Our target is a WYL domain-containing protein from Sphingomonadaceae, and our binder is a nanobody of 118 residues. Residues are numbered straight along each chain, not by an antibody scheme.

The target's sequence: MPAVSQSYLALALALESRTPLRCRYGGHERVICPIILGHRGGEEMALVYQVAGDTSGGPLAEPQWKCLRVSQVRDLALADAAWVSGRAHTQLQHCVATVDYDVDPASRYAPRRSLGDLRDAG
The nanobody we start from: QVQLQESGGGLVQPGGSLRLSCIASGRTSILSFMGWFRQVPGKERTFVSGINLDDGRTYYVNSVKGRFTISRDRAKNTVYLQMNSLKPEDTAVYYCAAGRNFVTFDYWGQGTQVTVSS

Predicted starting complex, target first:
Amino acid sequence: MPAVSQSYLALALALESRTPLRCRYGGHERVICPIILGHRGGEEMALVYQVAGDTSGGPLAEPQWKCLRVSQVRDLALADAAWVSGRAHTQLQHCVATVDYDVDPASRYAPRRSLGDLRDAG
Amino acid sequence: QVQLQESGGGLVQPGGSLRLSCIASGRTSILSFMGWFRQVPGKERTFVSGINLDDGRTYYVNSVKGRFTISRDRAKNTVYLQMNSLKPEDTAVYYCAAGRNFVTFDYWGQGTQVTVSS
């Protein structure tokens, strides 16, 4: 993993601090909680729990898992919303092939990094 | 309104060291995060290192961890990047960036060139 985009940095720090974000994705405004971050085919990927906003199918009725290409995430900002962690999955996720971070400390995806790996061990 | 001014770039041999400085001026009390990004021509800027100005936590991309050290002088509103064991892959324009939070970097310097010749 040679590089970290500005958007990936923001998502990783939000995951570490459990801070919800708002963004635009696929032409829709969304409020998201980043849950798993990493890569697929060299692209930065984020599995997020969308807790508010719109989807391609209309306004969000209930929180949903969403697979985002980080390069397509626009207009990231802090959201005035409560964090909602998706609980550990009962189904295997395929959004993120090589997992760097997982908000779940008991992750079954063998994250390559612990929370805080972006910071100096202090 | 915040202004950032970088300095300390230059030409160095592989294995050498450089120290970058970034002085913040203006309404610096609104800043919560400062850091360094780098850019190679034709590619997007990528994160190098940052520091949370509220709690002092420091952050590094894996490719520089153990070689680069970010620090600050609170009294001078200055952030430093000590770059040791430099590699040709570290050649880039280095930008200082700052923001009111970790999500949006509203303020950027003009950039300073670092060239590591092999």

Where do they meet? On the target, helical residues offer a mostly greasy face: Q6, L9, A10, L13 and A14, with S17 near its end. Around it lie T19, L21, the loop L76 to L78, and a tail from D117 to D120 that carries charge. The binder's CDR3 (N101, F102, V103, F105) covers the helix and the loop, CDR2 (R57, T58, Y59) reaches the tail, and framework residues F37, T46 and F47 rest near the target's first residues. Everything here, structures and binding effects alike, comes from computation, not from measurement.

Hypothetically, would T58N in CDR2 together with T104V in CDR3 make this binder worse at binding the target, or better? Better, the prediction says, and this mutant becomes the working design. The contacts don't plainly say why. The backbone of T58 pairs with the target's D120, and N58 loses that bond, only grazing G122. V104 just brushes L76 and A77. Nearby, binder N62 gains hydrogen bonds with the backbone of R113 and S114. Neither mutation can claim the credit alone.

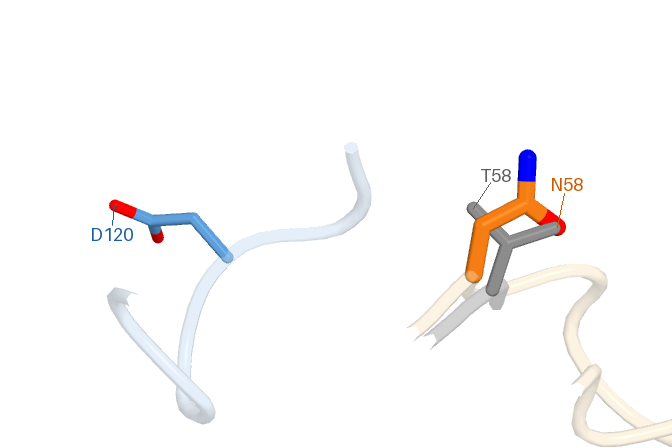
The binder's T58N beside target residue D120, with the old side chain in gray, the new one in orange and the target in blue. These views use one predicted model apiece and draw its polar contacts as dashes; the text counts only contacts that most of the models share.

Now Y59F in CDR2 with F102P in CDR3. Which direction does the affinity for the target move? Sharply downward, by prediction, so the working design stays. Before, Y59 lies against the target's L13 and L118, while F102 covers L13, A14 and T19. Afterward, the model can't settle either residue. Proline is much smaller than phenylalanine, so it probably covers less of that greasy patch, but the two mutations arrive together.

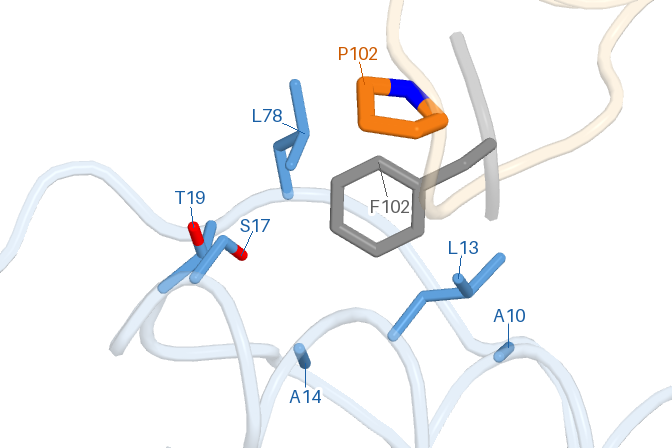
The binder's F102P near target residues A10, L13, A14, S17, T19 and L78.

Describe the change in predicted affinity when Y59F comes with F105L, in CDR3. Predicted affinity falls a long way, and the mutant is set aside. F59 still touches the target's L13 and L118. L105 keeps Q6 but gives up L9, perhaps because leucine is smaller than phenylalanine. Binder residues F33 and R57 also lose their contacts, with L13 and R119. These losses look modest beside so large a drop, so part of it stays unexplained.

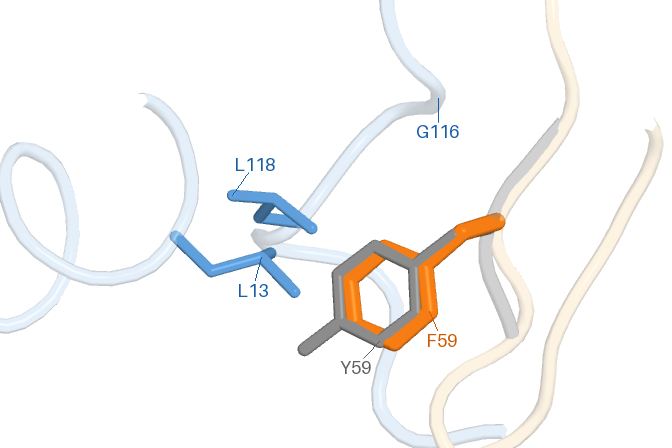
The binder's Y59F near target residues L13, G116 and L118.

Say we engineer V103Y and F105L, both in CDR3, into the binder. Gain, loss, or no real change in binding? A large loss, the model predicts, and the working design stands. Yet look at Y103: it reaches the target's L13, A14, T19 and L78 and hydrogen-bonds to S17 and T19. In exchange, V103's contacts with L21, L76 and A77 go, F102 slips off A14, and L105 hardly meets Q6. Perhaps two bulky aromatics, F102 and Y103, crowd one patch.

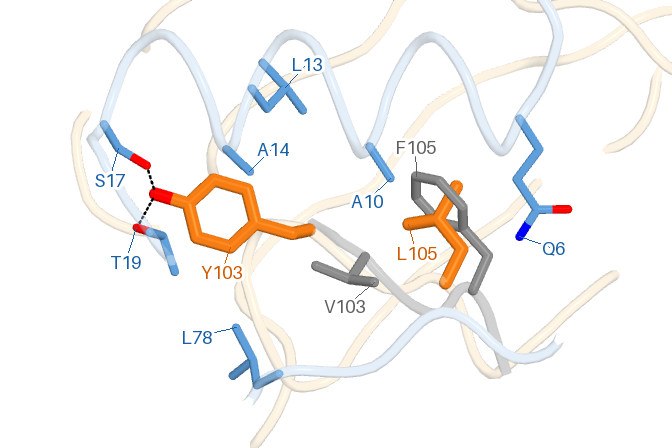
The binder's V103Y and F105L near target residues Q6, A10, L13, A14, S17, T19 and L78.

Would F102L plus V103G leave this binder better at binding the target, or worse? Far worse, by prediction, and it goes no further. In the working design F102 covers the target's L13, A14 and T19, and V103 covers L21 and L76 to L78. The mutant shows no dependable placement for either. Glycine has no side chain to bury, which likely costs greasy contact, though F102L may share the blame.

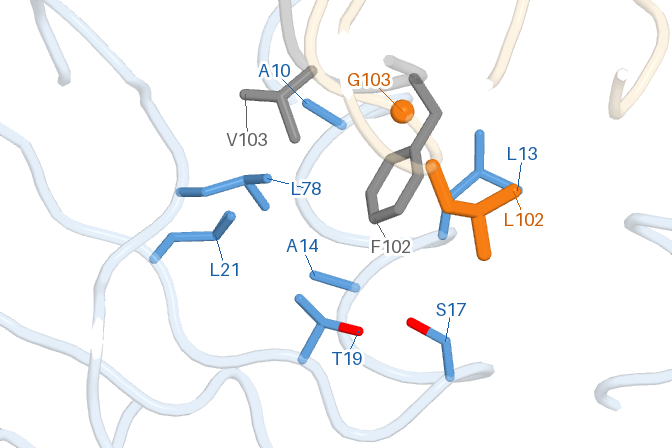
The binder's F102L and V103G near target residues A10, L13, A14, S17, T19, L21 and L78.

Take four at once: N58H in CDR2, and N101R, F102I and F105L in CDR3. Which way does affinity move? Strongly downward, the model expects, and the working design is unchanged. R101 still rests on the target's L78, but I102 keeps only L13 of F102's three partners, and L105 has little left of Q6. H58 finds no lasting partner, and N62 loses its bonds to R113 and S114. Isoleucine is smaller than phenylalanine and has no ring, which may explain the thinner cover at 102.

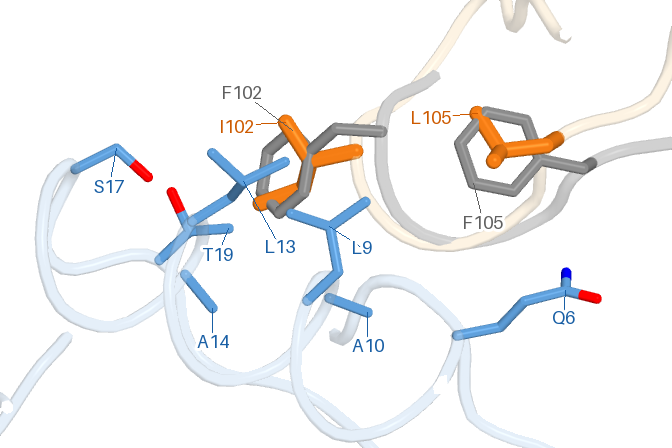
The binder's F102I and F105L near target residues Q6, L9, A10, L13, A14, S17 and T19.

What happens to predicted affinity with N58T, which restores the starting residue, and V103A? It falls steeply, so N58 and V103 remain. V103 had been covering the target's L21, L76, A77 and L78, whereas N58 had only grazed G122. Neither replacement is placed with confidence. Alanine is smaller than valine and probably fills less of the greasy surface, but we never see it without N58T.

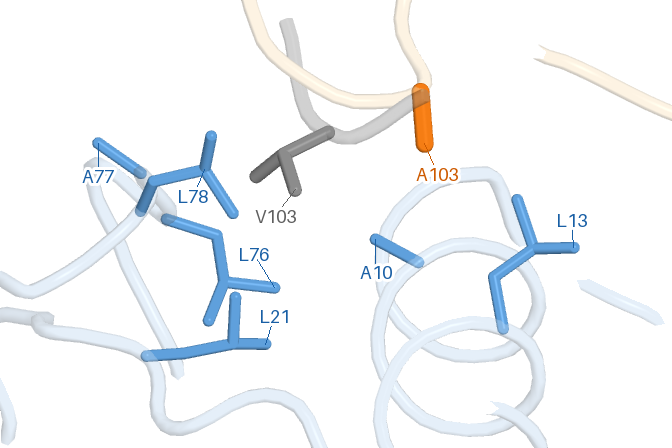
The binder's V103A near target residues A10, L13, L21, L76, A77 and L78.

Suppose we engineer four neighbors in CDR3: F102P, V103Y, V104T and F105L. Gain, loss, or no real change? A gain, by prediction, and this mutant is the new working design. P102 keeps only the target's L13. Y103 now covers A10, L13, A14, T19, L21 and L78 and hydrogen-bonds to S17 and T19, while T104's side chain bonds to the backbone of L76. L105 scarcely meets Q6. A small proline beside a large tyrosine may relieve crowding. The backbones of N58 and Y60 also pair with D120 and L118. The four mutations share the credit.

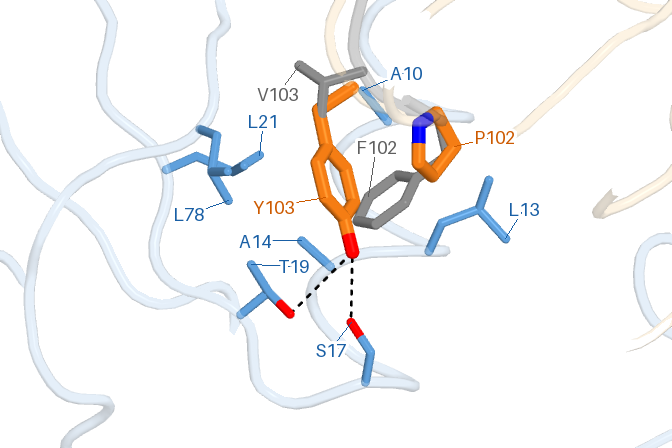
The binder's V103Y and F102P near target residues A10, L13, A14, S17, T19, L21 and L78.

Starting from this new design, is the mutant with Y103R and L105V a stronger binder or a weaker one? Much weaker, the prediction says, and both mutations are dropped. Y103 had the broad greasy contact and the bonds to the target's S17 and T19; L105 had almost nothing. The model now gives neither a trustworthy position. Arginine's charge is probably a poor match for a surface of leucines and alanines.

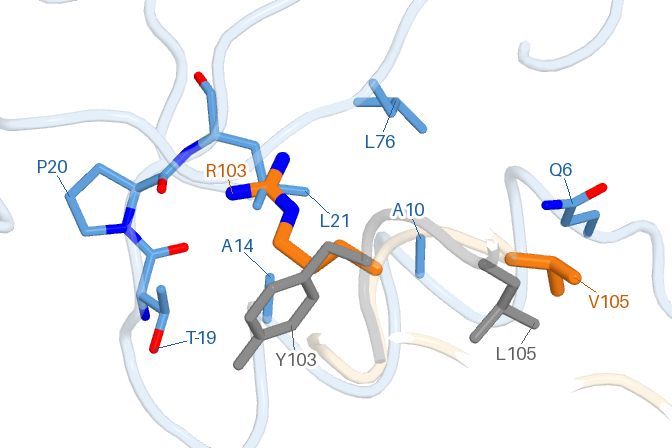
The binder's Y103R and L105V, laid onto the earlier design's pose, near target residues Q6, A10, A14, T19, P20, L21 and L76.

Which direction does affinity take with Y59I in CDR2 and N101G, P102T and L105Y in CDR3? Far downward, in the model's estimate, and nothing carries over. Y59 had been resting on the target's L13, L118 and R119, and P102 on L13; N101 and L105 had made only slight contact. None of the four is now reliably placed. Isoleucine lacks tyrosine's ring and hydroxyl, a likely cost, but four mutations blur the cause.

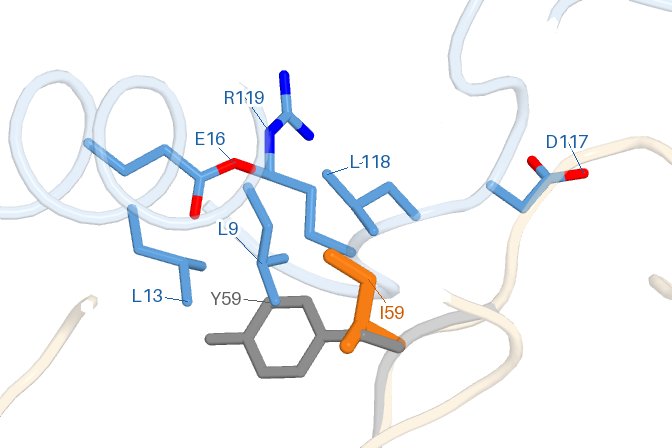
The binder's Y59I, laid onto the earlier design's pose, near target residues L9, L13, E16, D117, L118 and R119.

Describe what F33L in CDR1, joined by Y103R, does to predicted affinity. It drops heavily, and the working design holds. F33 had only a light touch on the target's L13, so the larger stake is at Y103, with its greasy neighbors and its bonds to S17 and T19. Again a charged arginine probably suits that surface badly. F33L's own share is unknown.

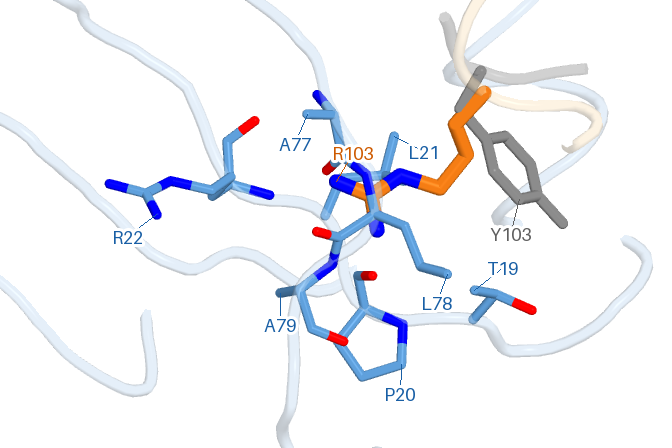
The binder's Y103R, laid onto the earlier design's pose, near target residues T19, P20, L21, R22, A77, L78 and A79.

And if we engineer P102R and Y103M? Gain, loss, or neither? A large predicted loss, so P102 and Y103 stay. P102 had been against the target's L13, and Y103 had spread from A10 to L78. In the mutant, neither position can be read with confidence. Methionine is greasy, but it can't replace tyrosine's hydroxyl, which may matter near S17 and T19. P102R brings a charge as well.

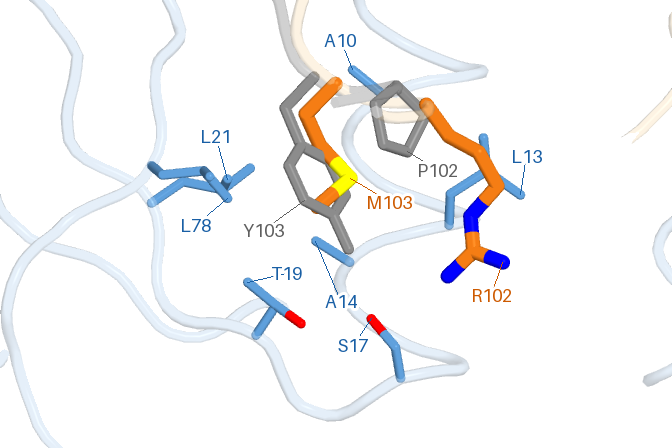
The binder's Y103M and P102R near target residues A10, L13, A14, S17, T19, L21 and L78.

Leave CDR3 alone and change CDR2: would N58H with Y59V bind better or worse? Far worse, by prediction, and the pair is discarded. The backbone of N58 had been paired with the target's D120, and Y59 had covered L13, L118 and R119. Both placements become uncertain. Valine is much smaller than tyrosine and probably leaves part of that surface bare, though N58H may contribute too.

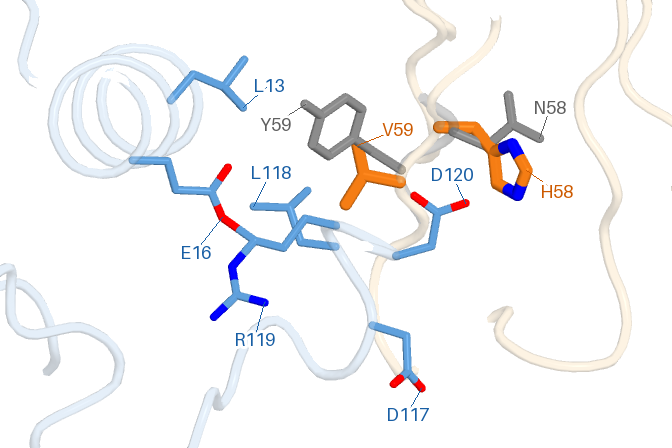
The binder's Y59V and N58H, laid onto the earlier design's pose, near target residues L13, E16, D117, L118, R119 and D120.

Where does affinity go with F33L, N58R, Y59K and T104N together? Steeply down, the model predicts, and the working design survives intact. The mutant offers no firm position for any of the four, so Y59's cover, N58's backbone bond to D120 and T104's bond to the backbone of L76 can't be relied on. At 59, a positive lysine would sit near the target's positive R119, a plausible source of repulsion.

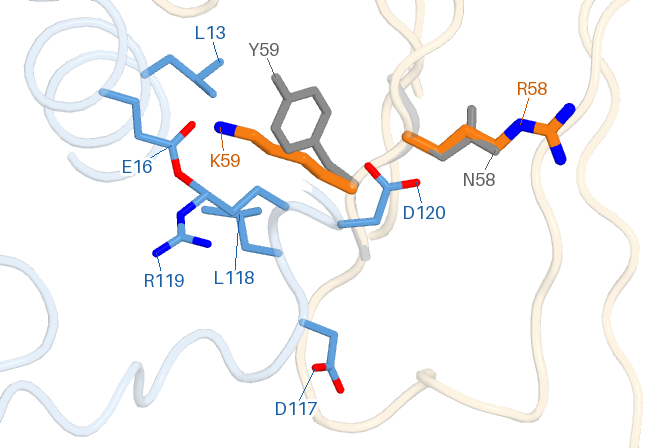
The binder's Y59K and N58R, laid onto the earlier design's pose, near target residues L13, E16, D117, L118, R119 and D120.

Describe the predicted effect of N52G and N58T in CDR2 with Y103G and T104N in CDR3. Affinity falls drastically, and none of it is kept. N52 had no lasting contact with the target, but Y103 had the widest reach of any CDR3 residue. Glycine removes that side chain entirely, which is probably costly. Asparagine is polar like threonine, so the contacts give no clear reason to fault T104N.

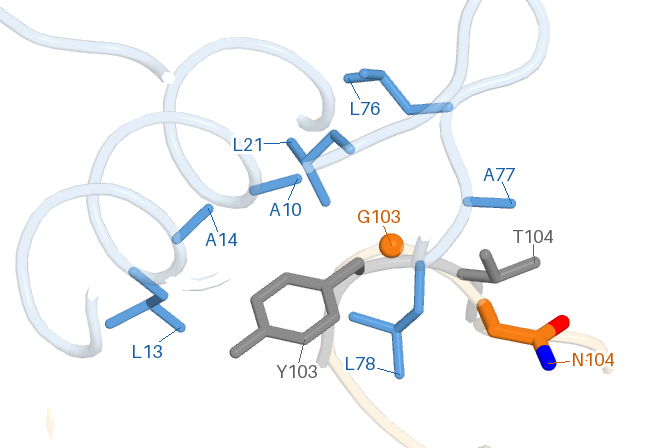
The binder's Y103G and T104N near target residues A10, L13, A14, L21, L76, A77 and L78.

Say we engineer F33Y, N101H, Y103T and L105K. Gain, loss, or no real change? A large loss, by prediction, and the working design goes on. F33, N101 and L105 had made only faint contacts, with the target's L13, L78 and Q6. Y103 had made many. Threonine keeps a hydroxyl but has no ring, so it probably can't cover the greasy patch. None of the four new residues is confidently posed.

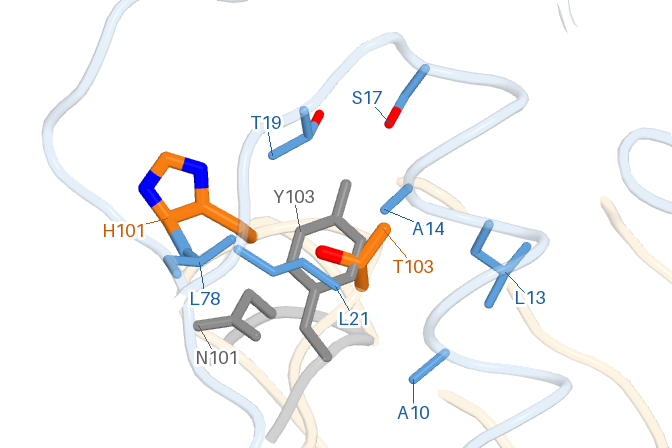
The binder's Y103T and N101H near target residues A10, L13, A14, S17, T19, L21 and L78.

Would N101K, P102A, Y103L and L105I improve the binder or harm it? Harm it badly, the prediction says, and the working design remains. Leucine is the reverse of threonine: greasy, but without the hydroxyl that might serve the target's S17 and T19. The model places none of the four new residues securely, and N101K adds a charge near L78, so the blame can't be divided.

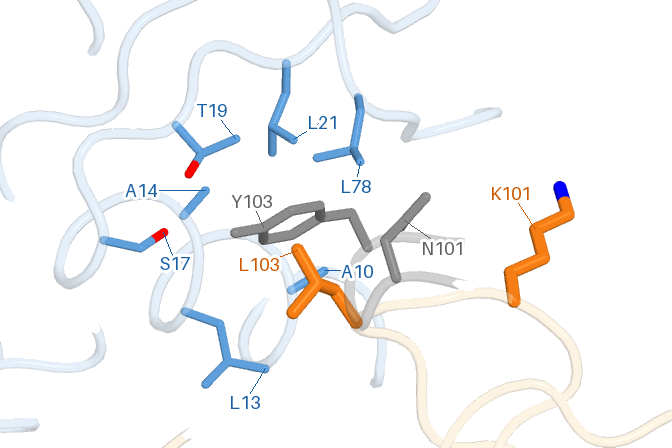
The binder's Y103L and N101K near target residues A10, L13, A14, S17, T19, L21 and L78.

Which way does affinity move when Y103L returns with only T104D beside it? Far downward again, by prediction, and the working design is not replaced. T104's side chain had bonded to the backbone of the target's L76, and Y103 had held the patch next door. Both positions lose their clear placement. Aspartate puts a negative charge among L76, A77 and L78, probably an unwelcome one, while leucine again lacks the hydroxyl.

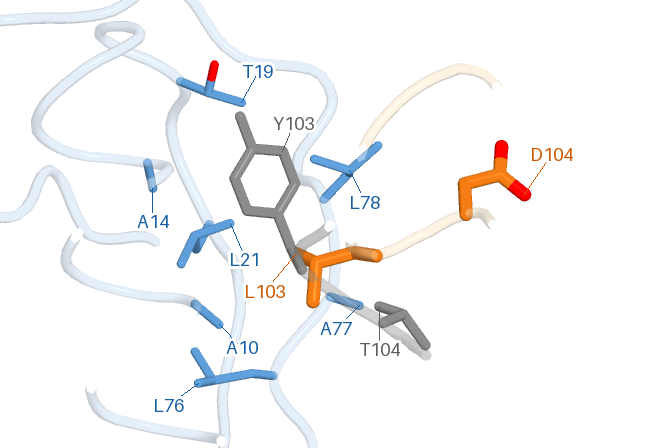
The binder's Y103L and T104D near target residues A10, A14, T19, L21, L76, A77 and L78.

So the best design overall is the one carrying T58N, F102P, V103Y and F105L relative to the start, with T104 back to its original residue. It is predicted to bind far better than the starting nanobody.

The final sequence: QVQLQESGGGLVQPGGSLRLSCIASGRTSILSFMGWFRQVPGKERTFVSGINLDDGRNYYVNSVKGRFTISRDRAKNTVYLQMNSLKPEDTAVYYCAAGRNPYTLDYWGQGTQVTVSS

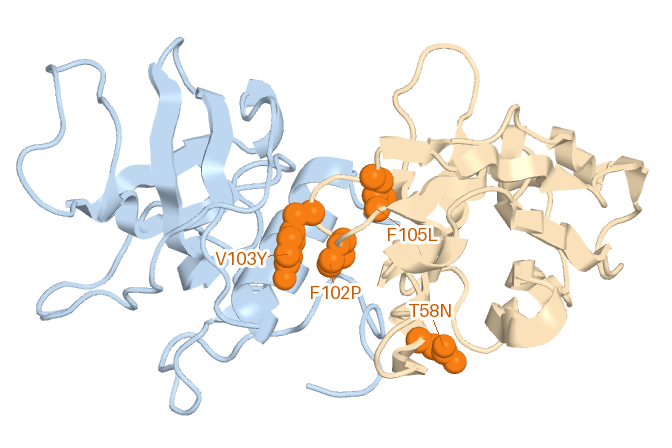
The whole final complex, with the target in pale blue, the binder in pale orange and the side chains that differ from the start as orange spheres.

What, then, does this target want from a binder? For the greasy patch around L13, A14 and L21, the predictions favor tyrosine at 103, a ring with a hydroxyl, next to a small proline at 102. The pairing seems to matter: Y103 beside F102 fares badly, and so does P102 beside V103, though other mutations are present each time. Once Y103 is in place, arginine, methionine, leucine, threonine and glycine all lose, always in company.

At 59, the predictions favor tyrosine against L13, L118 and R119. Phenylalanine, isoleucine, valine and lysine all fail there, never alone. At 104, threonine suits the backbone of L76; valine is tolerated in one improved mutant, while asparagine and aspartate appear only in losing ones. At 58, asparagine is favored, but its bond to D120 comes from the backbone, so the role of its side chain is unclear. Leucine at 105 makes little contact, and its own value is unproven.

The framework matters too: F37 and W108 rest on Q6, F47 on V4 and L9, and K65 forms a salt bridge with D117. What do the predictions advise against? Charge facing the greasy patch, a second positive charge beside R119, and small side chains where Y59 and Y103 do their covering.